Improving a helical minibinder against a bacterial SRPBCC domain-containing protein

The target is a bacterial SRPBCC domain-containing protein, possibly just one domain of it. Its site combines loops bearing hydrophobic side chains and glycines with a helical stretch where small residues sit among acidic ones.

Target sequence: MGNSSSTFEVRVTREFPVPVDSAYAAWTTPELLMQWWGPLGFTCPVANLDVRVGGVSLVAMRAPAQFGGGDMFNTWTYTLVDPPNRLEFEMRFTDANGEAISPADVGIPAGVPDTVPHVVTFASVGEGGSRLSVTEYGYTVEEARDGSQAGLDQCLDKLATLLGDGSTAAVDTRR

The starting binder, 65 residues long: MDEYERLLEEMEKELREMGKEMKKLKKEGDKKAEKEVRKAYYKLFNKYLILDDRYRRRRRRRRRR

Structure prediction before any mutation:
Amino acid sequence: MGNSSSTFEVRVTREFPVPVDSAYAAWTTPELLMQWWGPLGFTCPVANLDVRVGGVSLVAMRAPAQFGGGDMFNTWTYTLVDPPNRLEFEMRFTDANGEAISPADVGIPAGVPDTVPHVVTFASVGEGGSRLSVTEYGYTVEEARDGSQAGLDQCLDKLATLLGDGSTAAVDTRR
Amino acid sequence: MDEYERLLEEMEKELREMGKEMKKLKKEGDKKAEKEVRKAYYKLFNKYLILDDRYRRRRRRRRRR
């Protein structure tokens, strides 16, 4: 049994020295996501999150000047929200207003589908640690999958720095 | 300088120049040319990400403390 025989999956797993709730919060709290979303050198200037089944988050990653600048927008439409253990969402490329566009229309190379399903899982490991797994589906060209996986891997390197230096503990929720 | 470092630096320079060209073409209203440059940009950036991620992992293995 399997999905399409011509598709490739992104699959990245990481462990963090923080509880599952903290790892989950990093994906679902705009102020946190804005600190780590995007490959190395990129920033995340937009994180308008609506984390609920059927909700639509609008996120952007901004290229640094050394890569010519520019923003890439995506929507995440949630199909499952099971705090703190699991998120499922469908990612689409969009303009700055959140209107869906095909990857080809913005110049993304062949092999990236119009909609990229994501599954994000969070599990407790040991005392106080967590294991994050991210799976992306639908890539039809291996190089497209490889580049997306490298990009995600770099995002998760930034997340590891954020969670390992205690920055999430500094978020003041007593406003 | 490591051959990987030189290649990454050349890719970064090329990506930066393509970014400038996209901005110029957008200002001129040449959407078709802008899209073609953006396509080349993302293709190169995809290769850059793969190589950069691999290089960073290789460099961590070589550094000793």
């Amino acid at each position: 049994m399997g999905n399409s025989s011509s598709t490739f999956e992104v699959r990245v797993t990481r462990e963090f020295p923080v509880p599952v709730d903290s790892a989950y919060a990093a994906w679902t709290t705009p102020e946190l996501l804005m600190q780590w979303w995007g490959p190395l050198g990129f920033t995340c200037p937009v994180a308008n999150l609506d984390v609920r089944v059927g909700g639509v988050s609008l996120v952007a990653m901004r290229a640094p000047a050394q890569f010519g600048g520019g923003d890439m927008f995506n929507t995440w439409t949630y199909t499952l929200v099971d705090p703190p253990n699991r998120l499922e969402f469908e990612m689409r490329f969009t303009d700055a207003n959140g209107e869906a566009i095909s990857p080809a229309d913005v110049g993304i190379p062949a092999g990236v589908p119009d909609t990229v399903p994501h599954v994000v899982t969070f599990a407790s490991v040991g005392e106080g640690g967590s294991r994050l797994s991210v799976t992306e589906y639908g890539y039809t060209v291996e190089e497209a999958r490889d580049g997306s996986q490298a990009g995600l891997d770099q995002c998760l390197d930034k997340l590891a720095t954020l969670l390992g230096d205690g920055s999430t503990a500094a978020v003041d929720t007593r406003r | 300088m490591d051959e990987y470092e030189r290649l990454l630096e050349e890719m970064e320079k090329e990506l930066r120049e393509m970014g400038k060209e996209m901005k110029k073409l957008k200002k001129e209203g040449d959407k078709k040319a802008e899209k073609e440059v953006r396509k080349a940009y993302y293709k190169l950036f995809n290769k850059y990400l793969i190589l950069d991620d691999r290089y960073r992992r290789r460099r961590r293995r070589r550094r000793r403390r």

All structures and outcomes here are computed rather than measured, so read each effect on binding as a prediction.

The binder uses two helices. E12 and L15 on the first join Y41, F45 and Y48 on the second around the target's loop residue F67. Binder Y42 lies against target M72 and G107 to P109, while binder positions 46 to 57 run along the acidic helix and past target P39 and L40. Each mutant is made from the best design so far and compared with it.

After K39H/Y42F, the binder is predicted to hold the target about as tightly as the starting design does. Binder H39 keeps the contact with target G107 and adds P109. The phenylalanine at binder position 42 loses target G107 but still covers M72, I108 and P109, which suggests that the ring does most of the packing without the hydroxyl. Neither swap is kept.

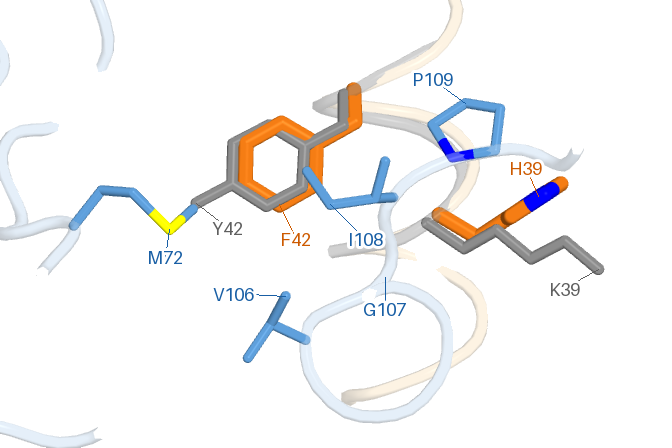
Y42F and K39H near target M72 and V106 to P109, with old side chains in gray, new ones in orange and target residues in blue. These views use one predicted model apiece and draw its polar contacts as dashes; the discussion ignores those that don't recur across predictions.

For K35H/F45L, the computed consequence for binding is a gain. Both swaps are in the second helix and keep their partners: H35 rests on target D105, and L45 on target F42 and F67. Binder K47 stops packing against target E143. These contacts don't explain the gain or show which swap is responsible. Both carry forward in the new best design so far.

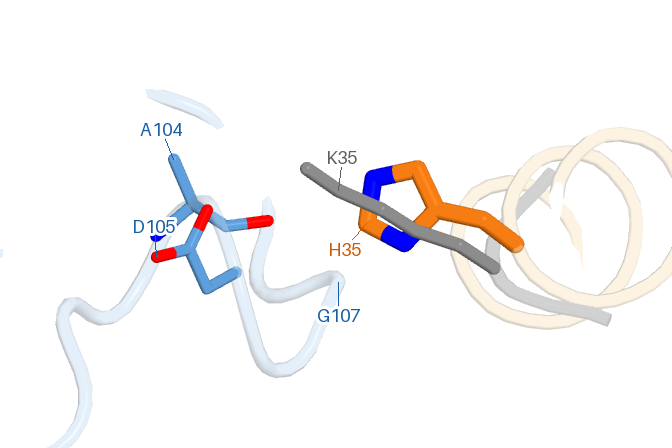
K35H beside target A104, D105 and G107.

In the models, Y41F/D53N appears to boost binding. Binder D53 sits close to target D153 and D157, all negatively charged. Neutral asparagine keeps the packing on target A150 and hydrogen-bonds to D153, so relief of repulsion is a plausible reason. Binder F41 still lies against target F67, though without the tyrosine's hydrogen bond to its backbone. Elsewhere, binder K23 trades a hydrogen bond to target G68 for packing, and binder L45 leaves target F67. The swaps can't be credited separately, and both are kept.

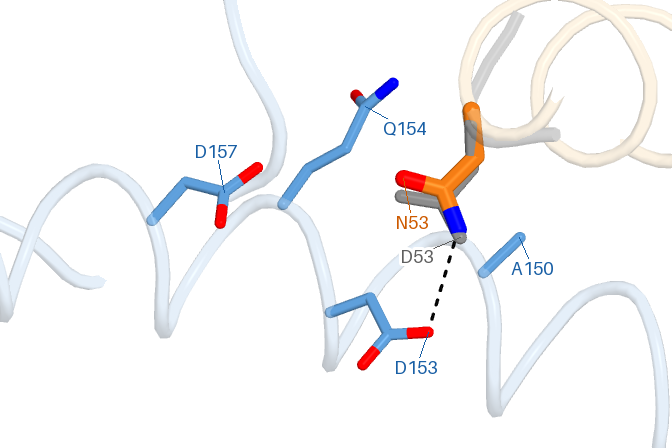
D53N among target A150, D153, Q154 and D157.

A quick pass on L15A/H35Q says it hurts predicted binding badly. Alanine in the first helix still reaches target F67, but offers the ring much less hydrophobic surface than leucine. Binder Q35 replaces histidine's packing on target D105 with a hydrogen bond to the A104 backbone. Thinner cover over target F67 may be the cost, though either swap could contribute. Both are dropped.

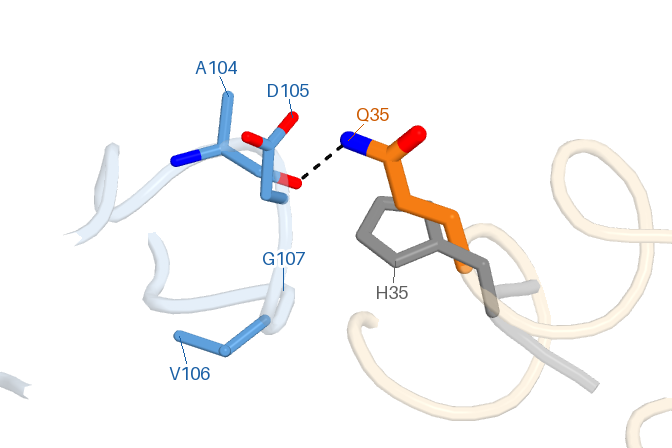
H35Q beside target A104 to G107.

After E12L/K23H, the binder is expected to hold on more loosely than the best design so far. Binder L12 touches target F67 as the glutamate does, but H23, shorter than lysine, has no stable contact to replace the one with target G68. On the other helix, binder L45, L49 and R56 lose target F42, P39 and L40 respectively, hinting at a shift in how the binder sits. The pair is not kept.

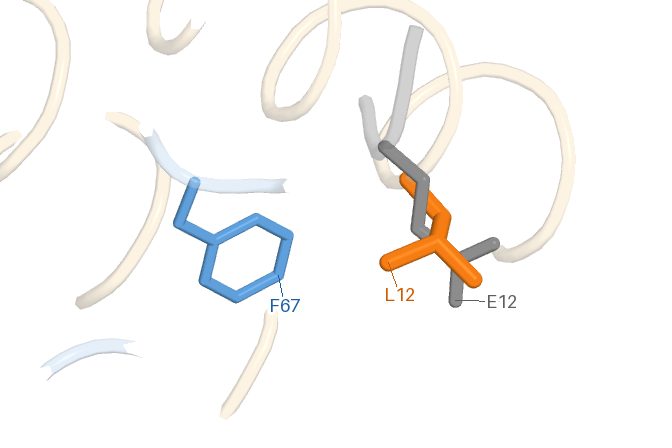
E12L next to target F67.

For L15V/R16N, the modelled result is a large loss of binding. Binder V15 still meets target F67, but position 16 goes from touching target Q66 and F67 to Q66 alone. Binder L45 and L49 again lose target F42 and P39. Both new residues are shorter and less suited to a helix than those they replace, which may weaken the first helix's support for the loop. Neither stays.

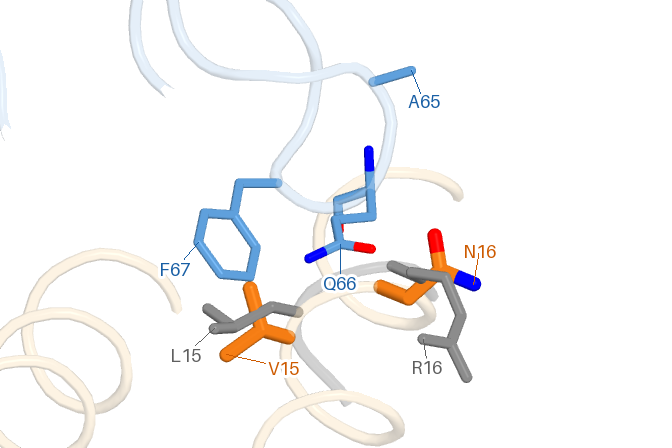
R16N and L15V alongside target A65, Q66 and F67.

According to the predictions, K39I/L49G/R64H severely compromises binding. Binder I39 keeps the contact with target G107, and position 64 has no lasting partner before or after. The clearest change is at binder position 49, where leucine packs against target P39 and glycine only grazes A150 and Q154. Glycine removes the side chain and tends to loosen a helix, making it the likeliest cause. All three swaps are discarded.

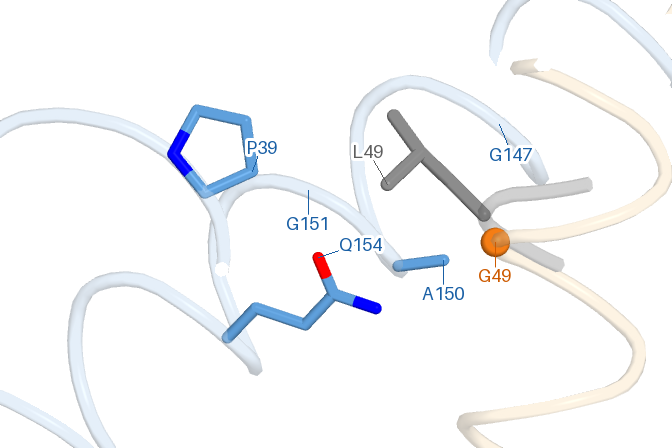
L49G facing target P39, A150, G151 and Q154.

R38Y/K39T/K47Y seems to hurt computed binding a great deal. Before the swaps, binder R38 hydrogen-bonds to the backbone of target V106, K39 leans on target G107, and K47 forms a salt bridge with target E143. The mutant can't be placed reliably, so its contacts are unknown. Removing three positive charges next to an acidic site could be unfavorable, but that is only an inference. The best design so far stands.

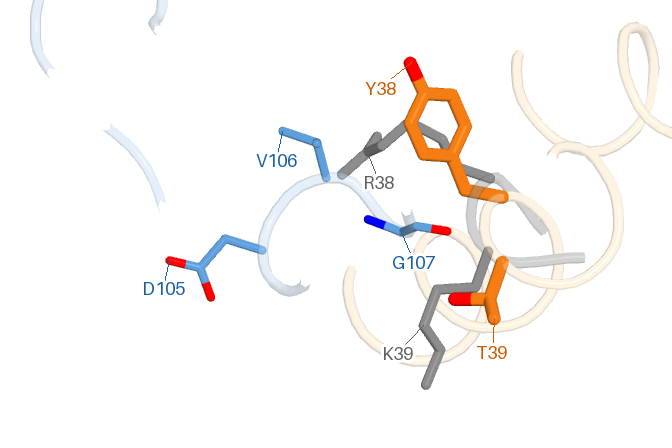
R38Y and K39T with target D105, V106 and G107.

After L15A/F41P, the binder is predicted to hold on far more loosely. Both original side chains pack against target F67, and the mutant has no trustworthy bound arrangement to compare with them. Proline lacks the backbone NH that a helix needs and probably distorts the second helix, while alanine trims the first helix's hydrophobic face. Neither is carried forward.

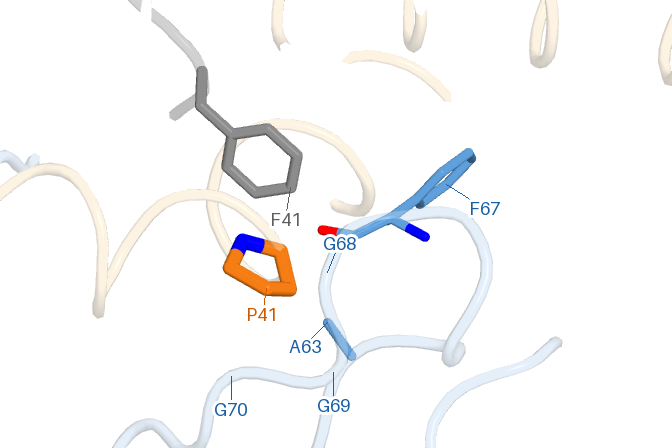
F41P laid onto the earlier design's pose, near target A63 and F67 to G70.

With R38Y/R64W, the expected effect on complex formation is a large loss. Binder Y38 lies against target V106 and G107 in place of arginine's hydrogen bond to the V106 backbone. Binder N46 and K47 also lose their polar links to target E143, although some new packing appears elsewhere. Position 64 still has no consistent contact, so suspicion falls mainly on R38Y, without proof. Both arginines stay.

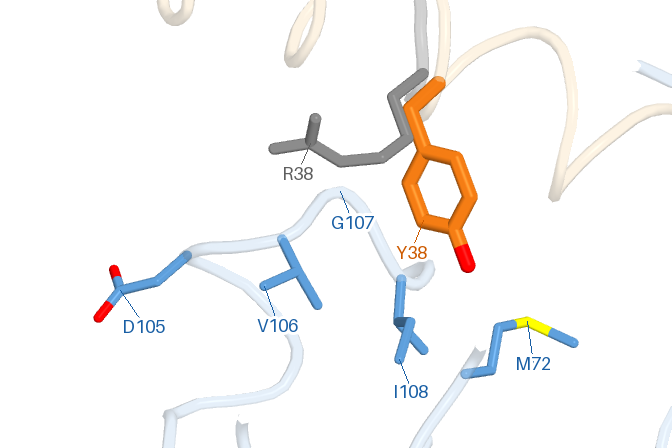
R38Y near target M72 and D105 to I108.

Going by the models, F41L/L49M/I50F sharply weakens binding. Binder L41 only brushes target F67, where phenylalanine packs against it. Binder F50 gives up isoleucine's seat on target D146 and G147 for glancing contact with D146 and A150. Binder M49 keeps target P39 and adds a backbone hydrogen bond with Q154. A poor fit at 41 and 50, one too small and the other too bulky, is a reasonable reading. The set is dropped.

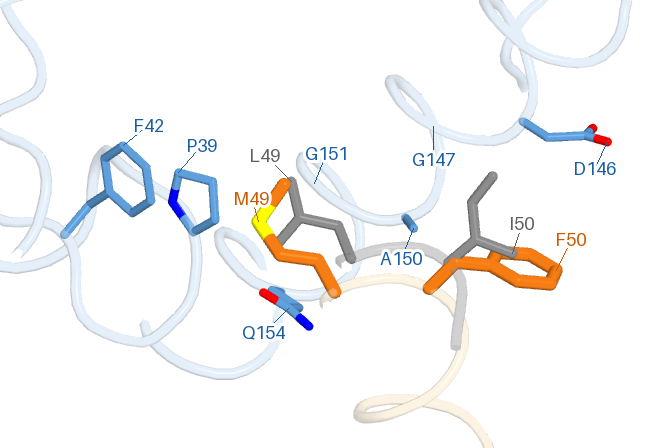
L49M and I50F with target P39, D146, G147, A150 and Q154.

A quick look at Y42W/R60Q suggests it hurts predicted binding. Tryptophan keeps tyrosine's contacts with target M72, G107 and I108 and adds P109, but binder L45 loses target F42, and the polar links to target E143 go too. Binder Q60 cannot make arginine's salt bridge to target D157. Either the bigger ring or the missing charge could be responsible, and neither swap is kept.

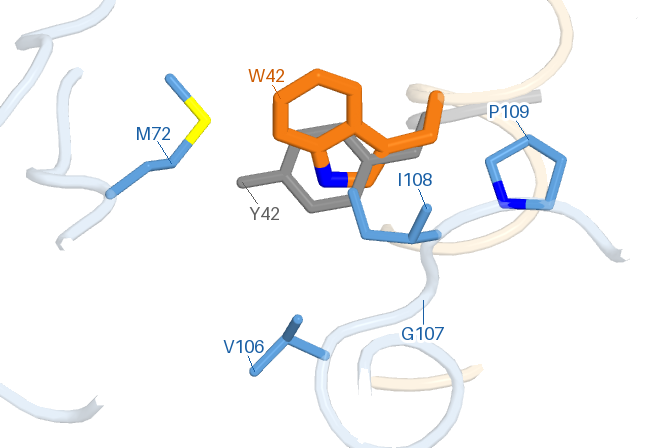
Y42W against target M72 and V106 to P109.

After K23R/L49A, the modelled hold on the target is far looser. Binder R23 retains target G68 and adds a hydrogen bond to the A65 backbone. Binder A49, however, loses target P39 and hardly reaches A150 and Q154, while binder R56 and R60 lose target L40 and D157. The resemblance to the glycine mutant suggests that position 49 needs a sizeable side chain. The best design so far is unchanged.

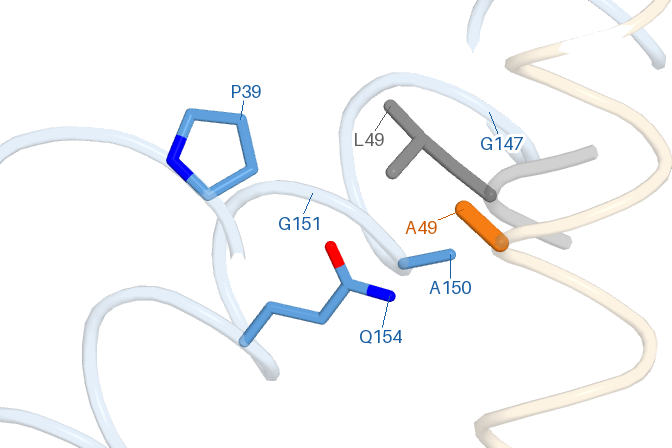
L49A facing target P39, A150, G151 and Q154.

For E12D/L49M/D52Q, the predicted consequence is a gain in binding. Binder M49 keeps leucine's contact with target P39 and extends to G151 and Q154. Binder Q52 preserves the hydrogen bond to target Q154 while shedding a negative charge near the acidic helix, and the shortened D12 only skims target F67. Better filling and less repulsion may both help, though L49M also appears in a much weaker mutant and so guarantees nothing. The links from binder N46 and K47 to target E143 vanish here too, so they seem dispensable. All three swaps carry forward.

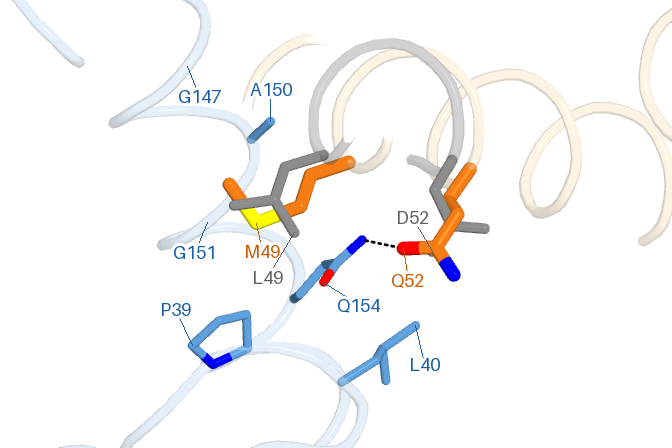
L49M and D52Q among target P39, L40, G151 and Q154.

In the calculations, I50V/N53V appears neutral for binding. Binder V50 touches target D146 and A150 just as isoleucine now does. Binder V53 exchanges asparagine's current hydrogen bonds, to target Q154 and the A150 backbone, for packing on A150 and D153. Binder R57 gains a salt bridge to target D153, while R56 leaves target L40. These trades may cancel, and the swaps are not kept.

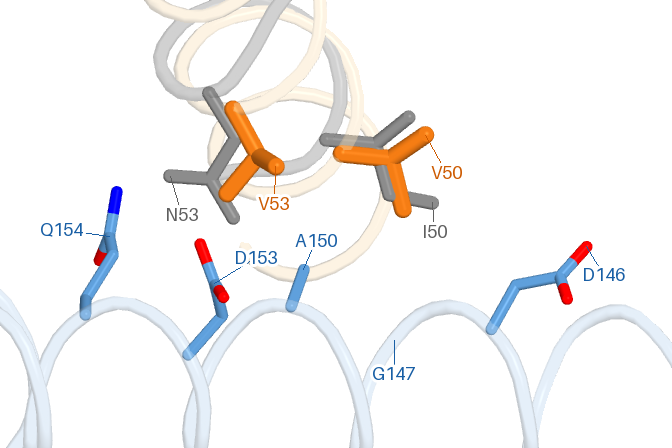
N53V and I50V along target D146, A150, D153 and Q154.

R16V/Y42M/I50V seems to leave predicted binding about the same. Binder V16 retains arginine's contacts with target Q66 and F67, and V50 retains target D146 and A150. Binder M42 keeps target M72 and G107 but loses I108 and P109, so an aromatic ring may not be essential there. None of these is adopted.

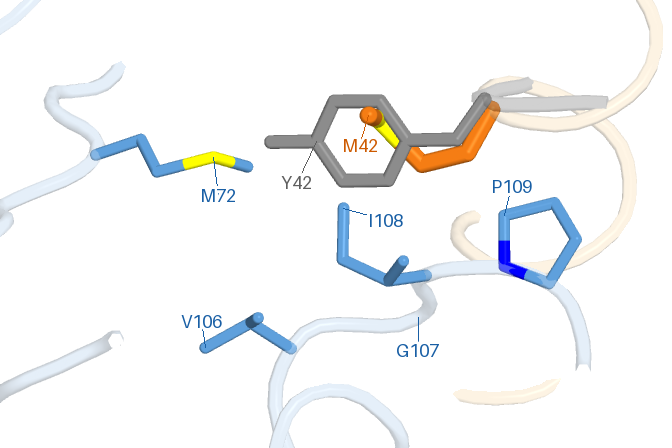
Y42M beside target M72 and V106 to P109.

The best design overall carries E12D/K35H/Y41F/F45L/L49M/D52Q/D53N. It is predicted to bind far better than the start, with a confidently modelled interface.

Final sequence: MDEYERLLEEMDKELREMGKEMKKLKKEGDKKAEHEVRKAFYKLLNKYMILQNRYRRRRRRRRRR

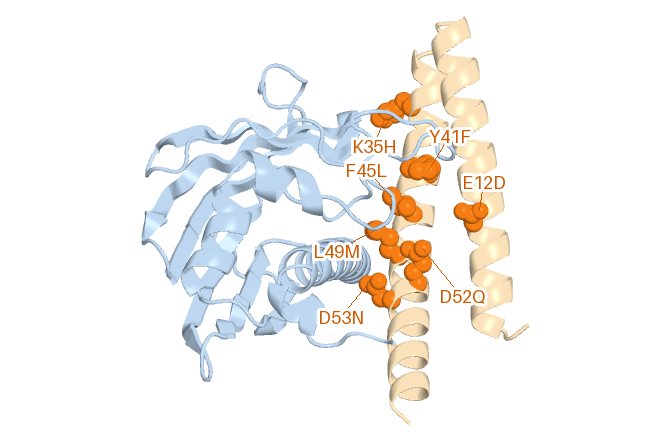
The whole final complex, with the target in pale blue, the binder in pale orange and side chains that differ from the start as orange spheres.

On the loop side of this target, the predictions favor hydrophobic cover around target F67, supplied by binder L15, F41 and Y48, with arginine or apparently valine at 16. Leucine at binder position 45 suffices against target F42. Binder position 42 takes a fairly large, mostly hydrophobic side chain against target M72, with tyrosine, phenylalanine and methionine all tolerated in the combinations tried. Histidine at 35 suits target A104 and D105.

Along the acidic helix, they favor a long hydrophobic residue at binder position 49 that reaches target P39, and isoleucine or valine at 50. Uncharged residues suit 52 and 53, where amides can hydrogen-bond to target Q154, and arginine farther along can pair with target D157.

The things to avoid, bearing in mind that every swap comes with companions, are an acid at binder position 53, smaller residues at 15, 41 or 49, a bulky ring at 50, tyrosine in place of R38, and proline or glycine within the binding helix.